The target is a DUF4286 family protein from a Flavobacteriales bacterium, possibly a single domain of it.

Target sequence: MIVYNVSCSVDKSIIKDWLKWIIENHIPEILSCSRFIEAKIYRVVSSKENDITYAIAYKCHNIKDLHHYQANFALDLQKKHLDKFGEKVFCFRTVLEEINIKK

Starting nanobody, numbered sequentially along the chain: QVQLVESGGGPVEAGGSLRLSCAASGRTDSIYLMAWFRQAPGKEREFLSVLVWESGSTSIADSVKGRFTMSRDPAKITVYLQMNGLKPEDTAVYYCAALSNINGDNPFRSRAYDDWGQGTQVTVSS

Predicted complex (target, then binder):
Amino acid sequence: MIVYNVSCSVDKSIIKDWLKWIIENHIPEILSCSRFIEAKIYRVVSSKENDITYAIAYKCHNIKDLHHYQANFALDLQKKHLDKFGEKVFCFRTVLEEINIKK
Amino acid sequence: QVQLVESGGGPVEAGGSLRLSCAASGRTDSIYLMAWFRQAPGKEREFLSVLVWESGSTSIADSVKGRFTMSRDPAKITVYLQMNGLKPEDTAVYYCAALSNINGDNPFRSRAYDDWGQGTQVTVSS
Repeated sequence: MIVYNVSCSVDKSIIKDWLKWIIENHIPEILSCSRFIEAKIYRVVSSKENDITYAIAYKCHNIKDLHHYQANFALDLQKKHLDKFGEKVFCFRTVLEEINIKK
Repeated sequence: QVQLVESGGGPVEAGGSLRLSCAASGRTDSIYLMAWFRQAPGKEREFLSVLVWESGSTSIADSVKGRFTMSRDPAKITVYLQMNGLKPEDTAVYYCAALSNINGDNPFRSRAYDDWGQGTQVTVSS
């Protein structure tokens, strides 16, 4: 399994608007056009009130499915996100391969 | 590491056209994205266009949409920026950039890119 993880540092002034848009519009749009089979969103637990980071984990079966998303849809969707929230959100993308730990 | 060499810049009259080239060499087997940016004196680098190497898909900045197009030649490992209807405000140093890592920042930001060319000057006279 491949996980496409998007870690977003979000300015506290836009958290409600960003979360609403991410959950109700952006994640559904990504899932509808891609081969991702699920998405989960996490808030990074921090003792610092101004340290506001979310992780959005998109799962797909293999790297080819991720490359299909990247080749055809990712740029347009990333542009929509940047156009809406600009410098108030910083996202870093990490591609992960799931390592099976069960025997 | 990828080495990038831009060419095709120079003086041009307003309304004219130029085609910029950026040839990639070195470790080119893992290139994910190639992009064009420009920088006018005293300004930050401005995003112009990005191309997904695998598919040739592009995204163009709204400020130049309809005038600029990006393309590639996979055999030469080269990208192009076709610039039509040039205006004096297009005067800048034009930079080619490459990203070989699928991890990273938003590709519409200059800091996302690992490797940069030296730039080519475009000067548009009125």

All structures and outcomes here are computed predictions, and none comes from an experiment.

## Round 1: Y32I

Q: How does predicted binding shift, if at all, when the binder carries Y32I?

A: It shifts sharply downward. Binder Y32, in CDR1, rests against Q70 on a target helix, whereas the isoleucine variant cannot be placed on the target with confidence. The shorter, branched side chain probably cannot replace the ring's broad face. The starting design remains the running best.

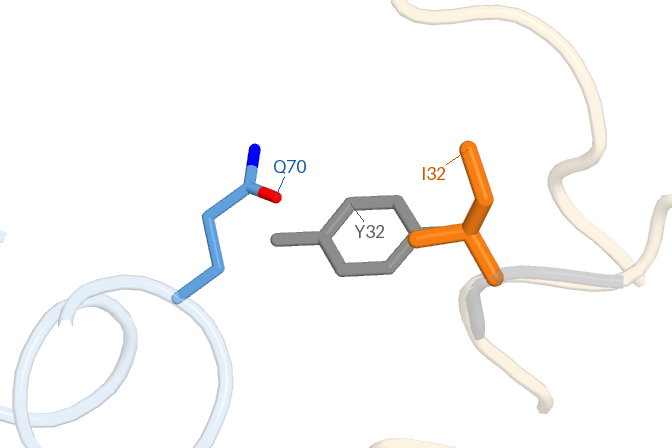
Y32I laid onto the earlier design's pose near target Q70, with the old side chain gray, the new one orange and target residues blue. Throughout, dashed lines are the polar contacts of just the one model drawn; the text counts only contacts that most of the models share.

## Round 2: F108L

Q: With F108L, does the binder become less sticky toward the target?

A: Yes, it is predicted to be less sticky. F108, in the binder's CDR3, lies against target L75, Q78, K79 and L82, all on one helix. Leucine is also hydrophobic but may cover too little of this patch. No reliable binding arrangement emerges, and F108 stays.

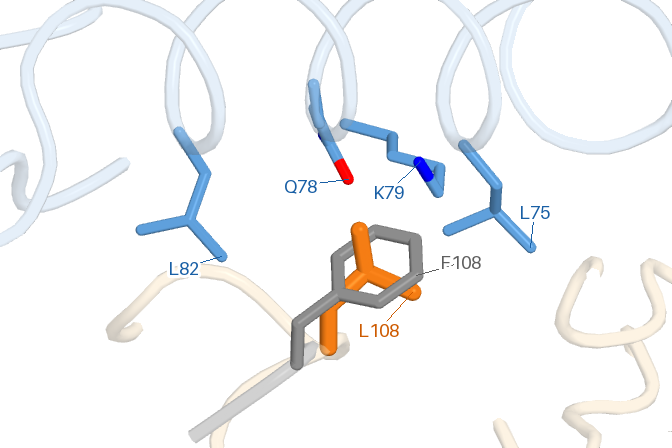
F108L beside target L75, Q78, K79 and L82.

## Round 3: S55E

Q: Is binding impaired by S55E?

A: Yes, the prediction is that it is impaired. Binder S55, in CDR2, touches target A71 and hydrogen-bonds to its backbone. Serine's hydroxyl can donate a hydrogen bond, which a charged glutamate cannot, and the longer side chain may also crowd the site. The variant's position on the target is uncertain, and the mutation is dropped.

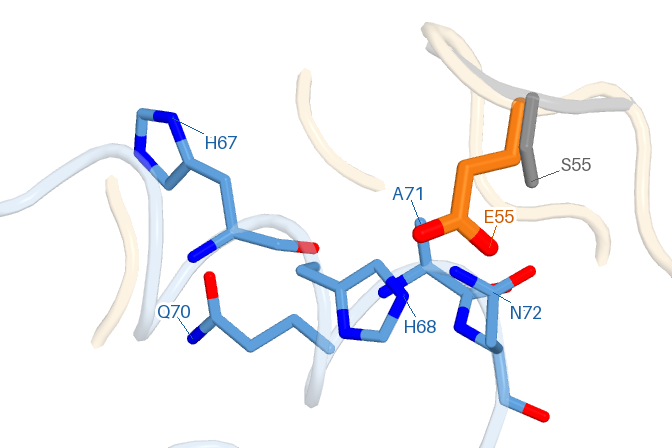
S55E laid onto the earlier design's pose, with target H67, H68, Q70, A71 and N72.

## Round 4: S55D

Q: Relative to the running best, is the S55D variant a tighter or a looser binder?

A: Much looser, as modelled. Serine's bond to target A71 gives way to a complex with no dependable geometry. Aspartate is shorter than glutamate yet fares worse, so length alone is an unlikely explanation. A negative charge close to the target backbone may be the shared problem. S55 stays.

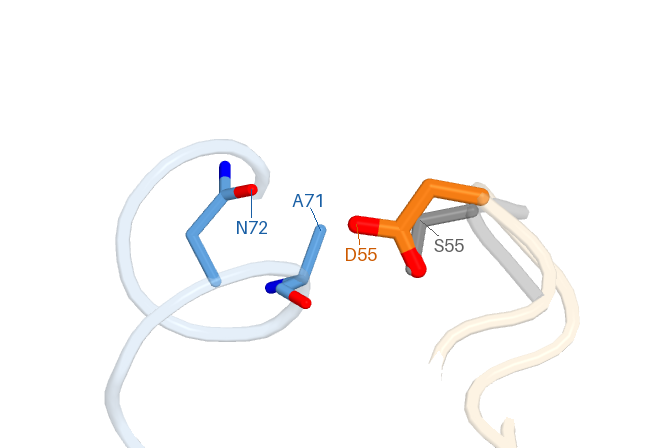
S55D laid onto the earlier design's pose, with target A71 and N72.

## Round 5: N103F

Q: What happens to binding when the binder carries N103F?

A: Predicted binding deteriorates. N103, in the binder's CDR3, meets a target strand, touching T94 and hydrogen-bonding to the backbone of V95. Phenylalanine has no polar side-chain group, and its bulk may disturb the fit along the strand. The variant finds no convincing placement and is set aside.

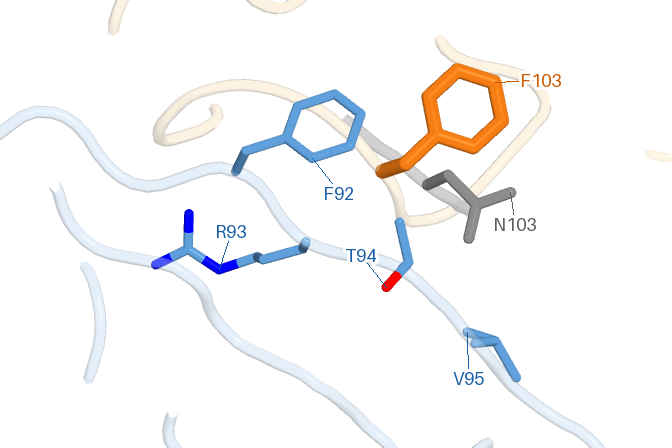
N103F beside target F92, R93, T94 and V95.

## Round 6: V50E

Q: How does V50E change binding?

A: It severely erodes predicted binding. Binder V50, in CDR2, sits against target L75, as do binder V52, S59, P107 and F108. Glutamate would bring a charge into this largely nonpolar cluster, where shedding its water is likely to be costly. How the variant would dock is unresolved, and V50 is kept.

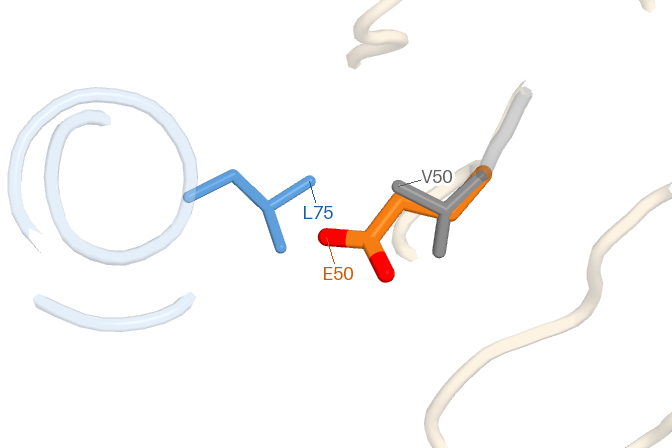
V50E laid onto the earlier design's pose, with target L75.

## Round 7: F108M

Q: Which way, if any, does binding shift with F108M?

A: It shifts far downward in the prediction. The binder's ring spans target L75, Q78, K79 and L82, but methionine yields no trustworthy complex. Taken with the leucine result, this suggests that the patch needs a broad, rigid surface as well as hydrophobicity. The running best is unchanged.

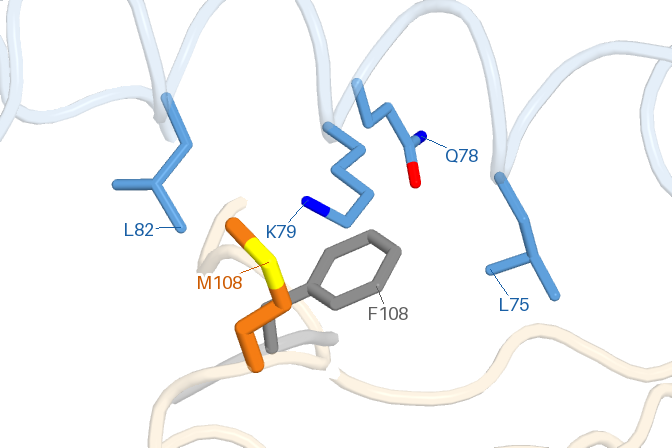
F108M laid onto the earlier design's pose, with target L75, Q78, K79 and L82.

## Round 8: Y32L

Q: Does Y32L make the binder less sticky toward the target?

A: Yes, it is expected to be far less sticky. Tyrosine contacts target Q70, while leucine, like isoleucine, leaves the binder without a well-defined position. The two aliphatic shapes fare alike, which points to a need for tyrosine's ring, its hydroxyl or both. Y32 stays.

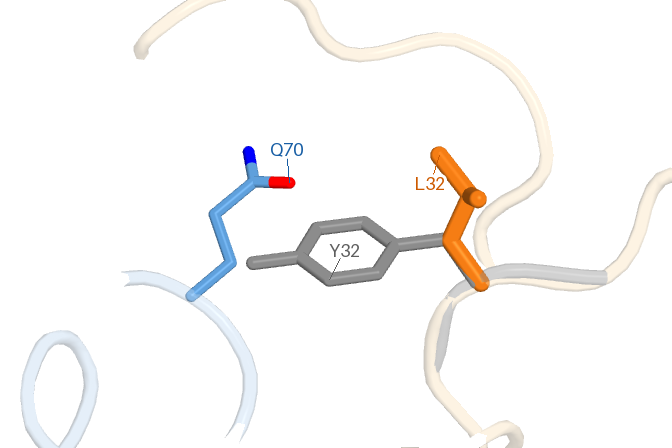
Y32L laid onto the earlier design's pose, with target Q70.

## Round 9: N106L

Q: Does N106L impair binding?

A: Yes, computed binding is impaired. Binder N106, in CDR3, only grazes target Q78, L82, C91 and R93, and the leucine variant has no reliable placement. Such light contacts do not explain the loss well, though a nonpolar group may be a poor neighbour for the charged R93. The mutation is not kept.

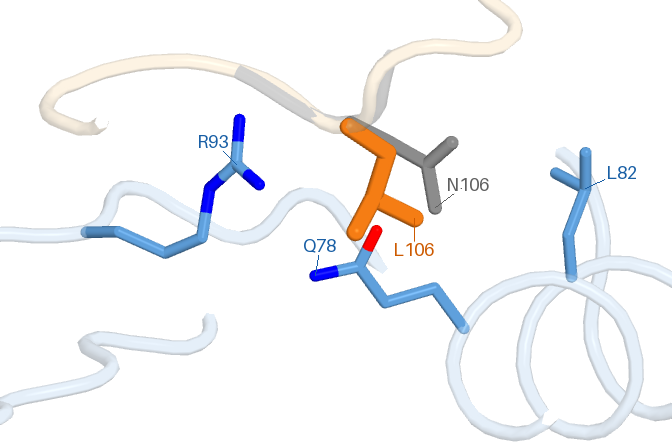
N106L beside target Q78, L82 and R93.

## Round 10: S57K

Q: Compared with the running best, does the S57K variant bind more tightly or more loosely?

A: More tightly, by prediction. Binder S57, in CDR2, hydrogen-bonds to the backbone of target A71. Lysine gives up that bond, lies against target N72 and forms a salt bridge with target D76. Its long, positively charged side chain reaches an acid that serine does not, which plausibly outweighs the lost bond. S57K joins the running best.

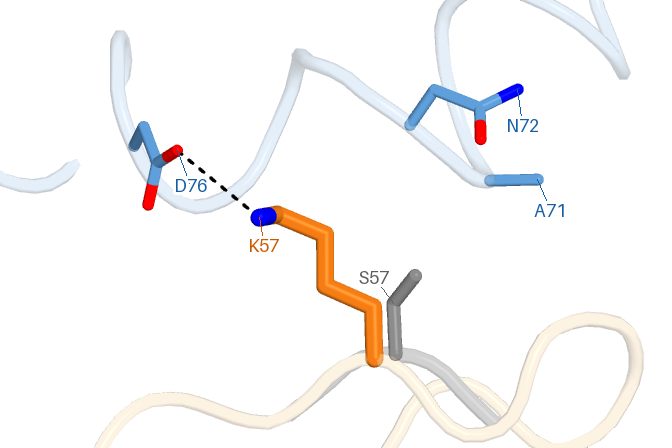
S57K beside target A71, N72 and D76.

## Round 11: R109Y

Q: What becomes of binding when R109Y is added?

A: Predicted binding improves. Binder R109, in CDR3, touched target F90 at the start, and in the running best it forms a salt bridge with E87 in a target loop. Tyrosine loses that bridge and merely brushes target L82, G86 and E87. These contacts do not account for the gain, although an exposed salt bridge is often worth little. R109Y is carried forward with S57K.

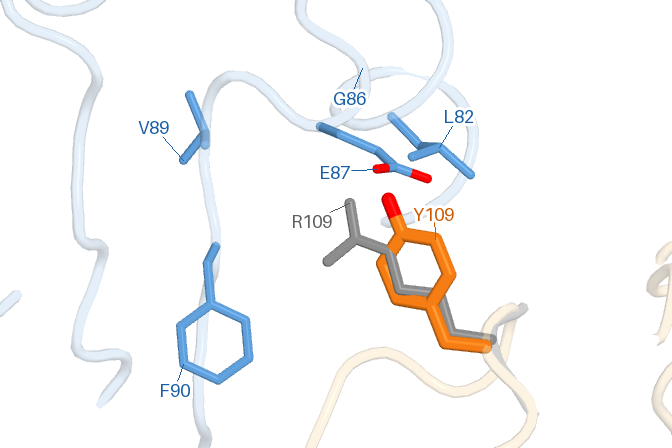
R109Y beside target L82, G86, E87, V89 and F90.

## Round 12: N106E

Q: Briefly, what does N106E do to binding?

A: It boosts modelled binding. The binder's asparagine makes only faint contact with target L82, C91 and R93. Glutamate settles against C91 and forms a salt bridge with R93, so added reach and a complementary charge are the likely reasons.

Nearby contacts change too. Binder D105 moves from target F90 to F92, binder N103 loses its contact with target T94, and binder R111 leaves target F90. The running best now carries S57K/N106E/R109Y.

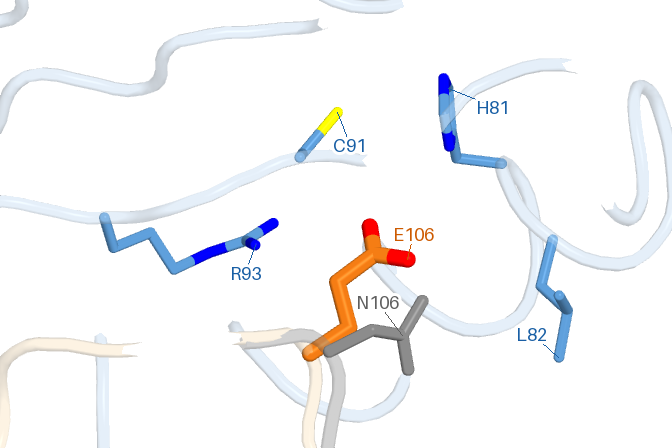
N106E beside target H81, L82, C91 and R93.

## Round 13: E106R

Q: How does binding shift, if at all, with E106R?

A: The prediction shifts downward. Arginine gains a hydrogen bond to the backbone of target V89, but it gives up the C91 contact and replaces the salt bridge with a positive charge near target R93. Binder D105 also loses target F92, and binder P107 loses target Q78. Repulsion fits the pattern here, since glutamate outperforms asparagine and neither leucine nor arginine helps. E106 stays.

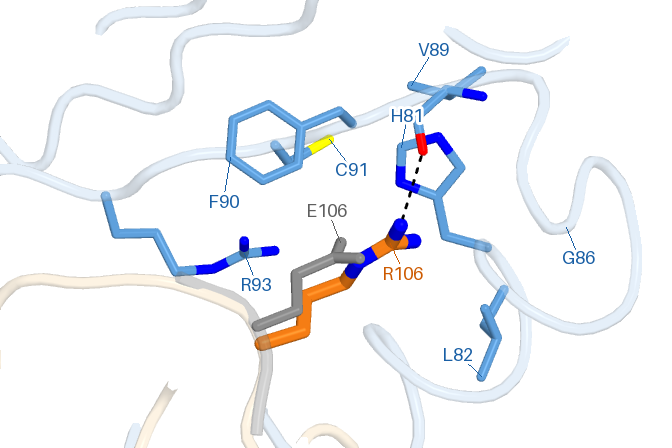
E106R beside target H81, L82, G86, V89, F90, C91 and R93.

## Round 14: F108L

Q: Now that the binder carries S57K/N106E/R109Y, does F108L make it less sticky?

A: Yes, much less sticky in the prediction. Binder F108 now lies against target Q78, K79 and L82, and leucine again leaves the docking uncertain. The new salt bridges apparently cannot make up for the missing ring, so F108 is retained.

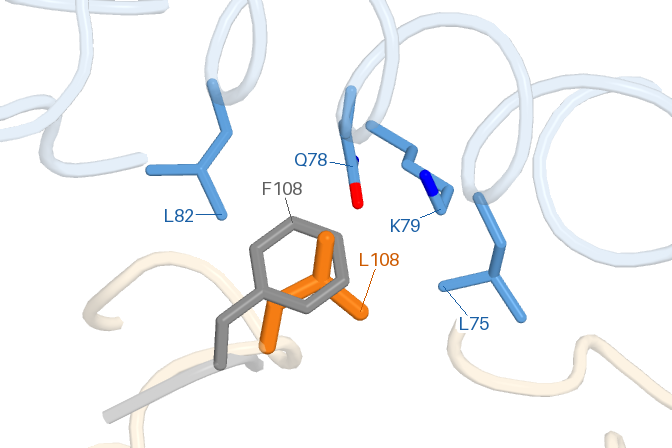
F108L beside target L75, Q78, K79 and L82.

## Round 15: E54D

Q: Is binding impaired by E54D?

A: No, predicted binding is about the same. Binder E54, in CDR2, skims target H67 and A71, and the shorter aspartate skims only A71. The charge is conserved and little contact is at stake, which probably explains the tolerance. With no clear gain, the running best keeps E54.

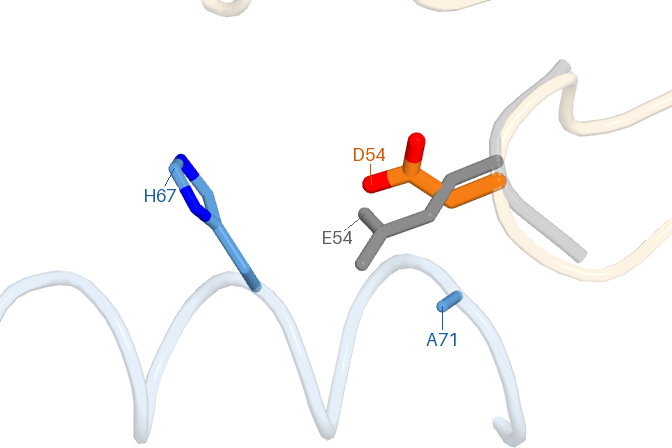
E54D beside target H67 and A71.

## Round 16: S55D

Q: Relative to the present running best, is the S55D variant tighter or looser?

A: It is predicted to be far looser. Binder S55 still touches target A71 and bonds to its backbone, and aspartate again gives no credible complex. An acid is tolerated next door at 54, but this closer contact seems to need a small, neutral side chain. S55 stays.

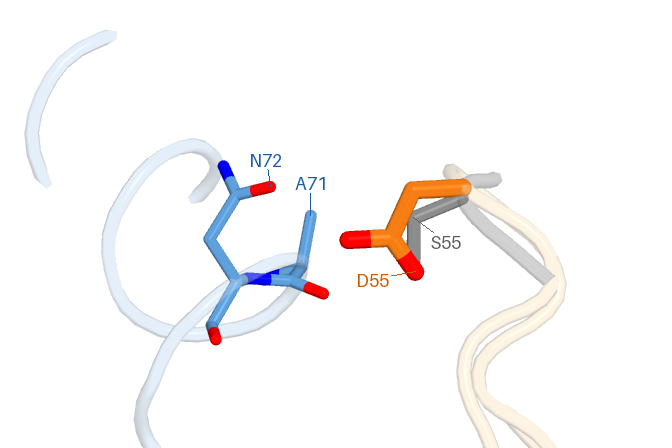
S55D laid onto the earlier design's pose, with target A71 and N72.

## Round 17: F108G

Q: What happens to binding when the binder carries F108G?

A: Computed binding deteriorates greatly. Glycine removes the side chain that covers target Q78, K79 and L82, and may also make CDR3 more flexible. The variant cannot be positioned with any certainty. As with leucine and methionine, loss of the ring is the likely cause, and the mutation is discarded.

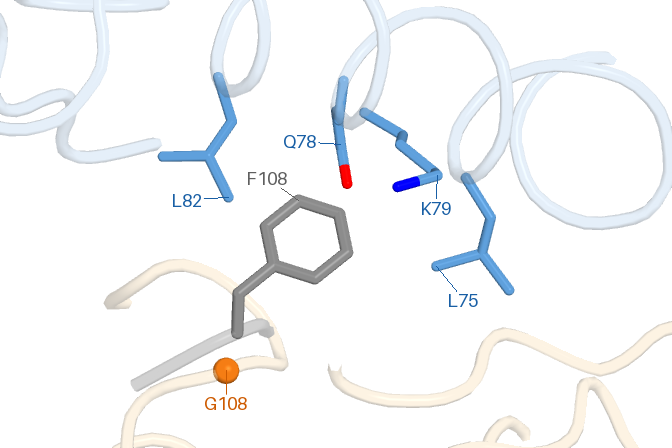
F108G beside target L75, Q78, K79 and L82.

## The best design

The best design overall carries S57K/N106E/R109Y. It is predicted to bind far better than the starting nanobody, and its interface is modelled with confidence.

Final sequence: QVQLVESGGGPVEAGGSLRLSCAASGRTDSIYLMAWFRQAPGKEREFLSVLVWESGKTSIADSVKGRFTMSRDPAKITVYLQMNGLKPEDTAVYYCAALSNINGDEPFYSRAYDDWGQGTQVTVSS

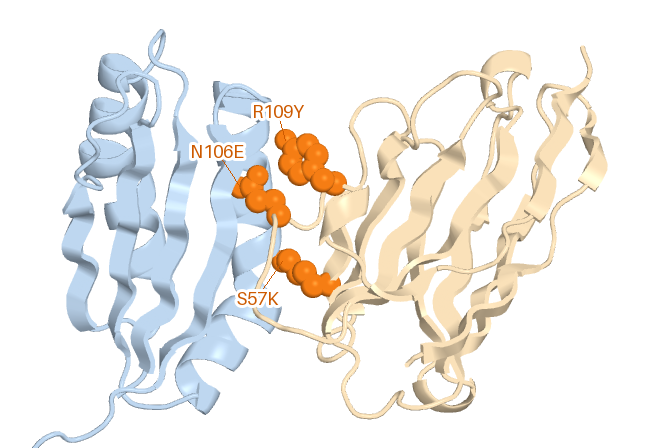
The whole final complex, with the target pale blue, the binder pale orange and the side chains that differ from the start as orange spheres.

## What this target wants

On the target's helical surface, the predictions favor close packing. Binder V50, V52, S59 and P107 surround target L75, F108 covers target Q78, K79 and L82, and Y32 meets target Q70. They favor keeping both aromatic rings and a nonpolar residue at 50, along with a small hydrogen-bonding serine at 55 against target A71.

Along the target strand, the predictions favor a closely fitted CDR3. Binder N103 and G104 hydrogen-bond to the backbone of target V95 and R93, while binder I102 and D105 rest on target V95 and F92. Of these binder positions, only 103 was varied.

They also favor long side chains that meet an opposite charge: lysine at 57 for target D76, and glutamate at 106 for target R93. Binder D62 pairs with target K79 but sits near the like-charged D83, and was never varied. Not every salt bridge is needed, since tyrosine is preferred to arginine at 109 for reasons the contacts leave unclear. Position 54 accepts either acid.

The predictions argue against aliphatic replacements at 32 or 108, glycine at 108, glutamate at 50, either acid at 55, phenylalanine at 103, and leucine or arginine at 106.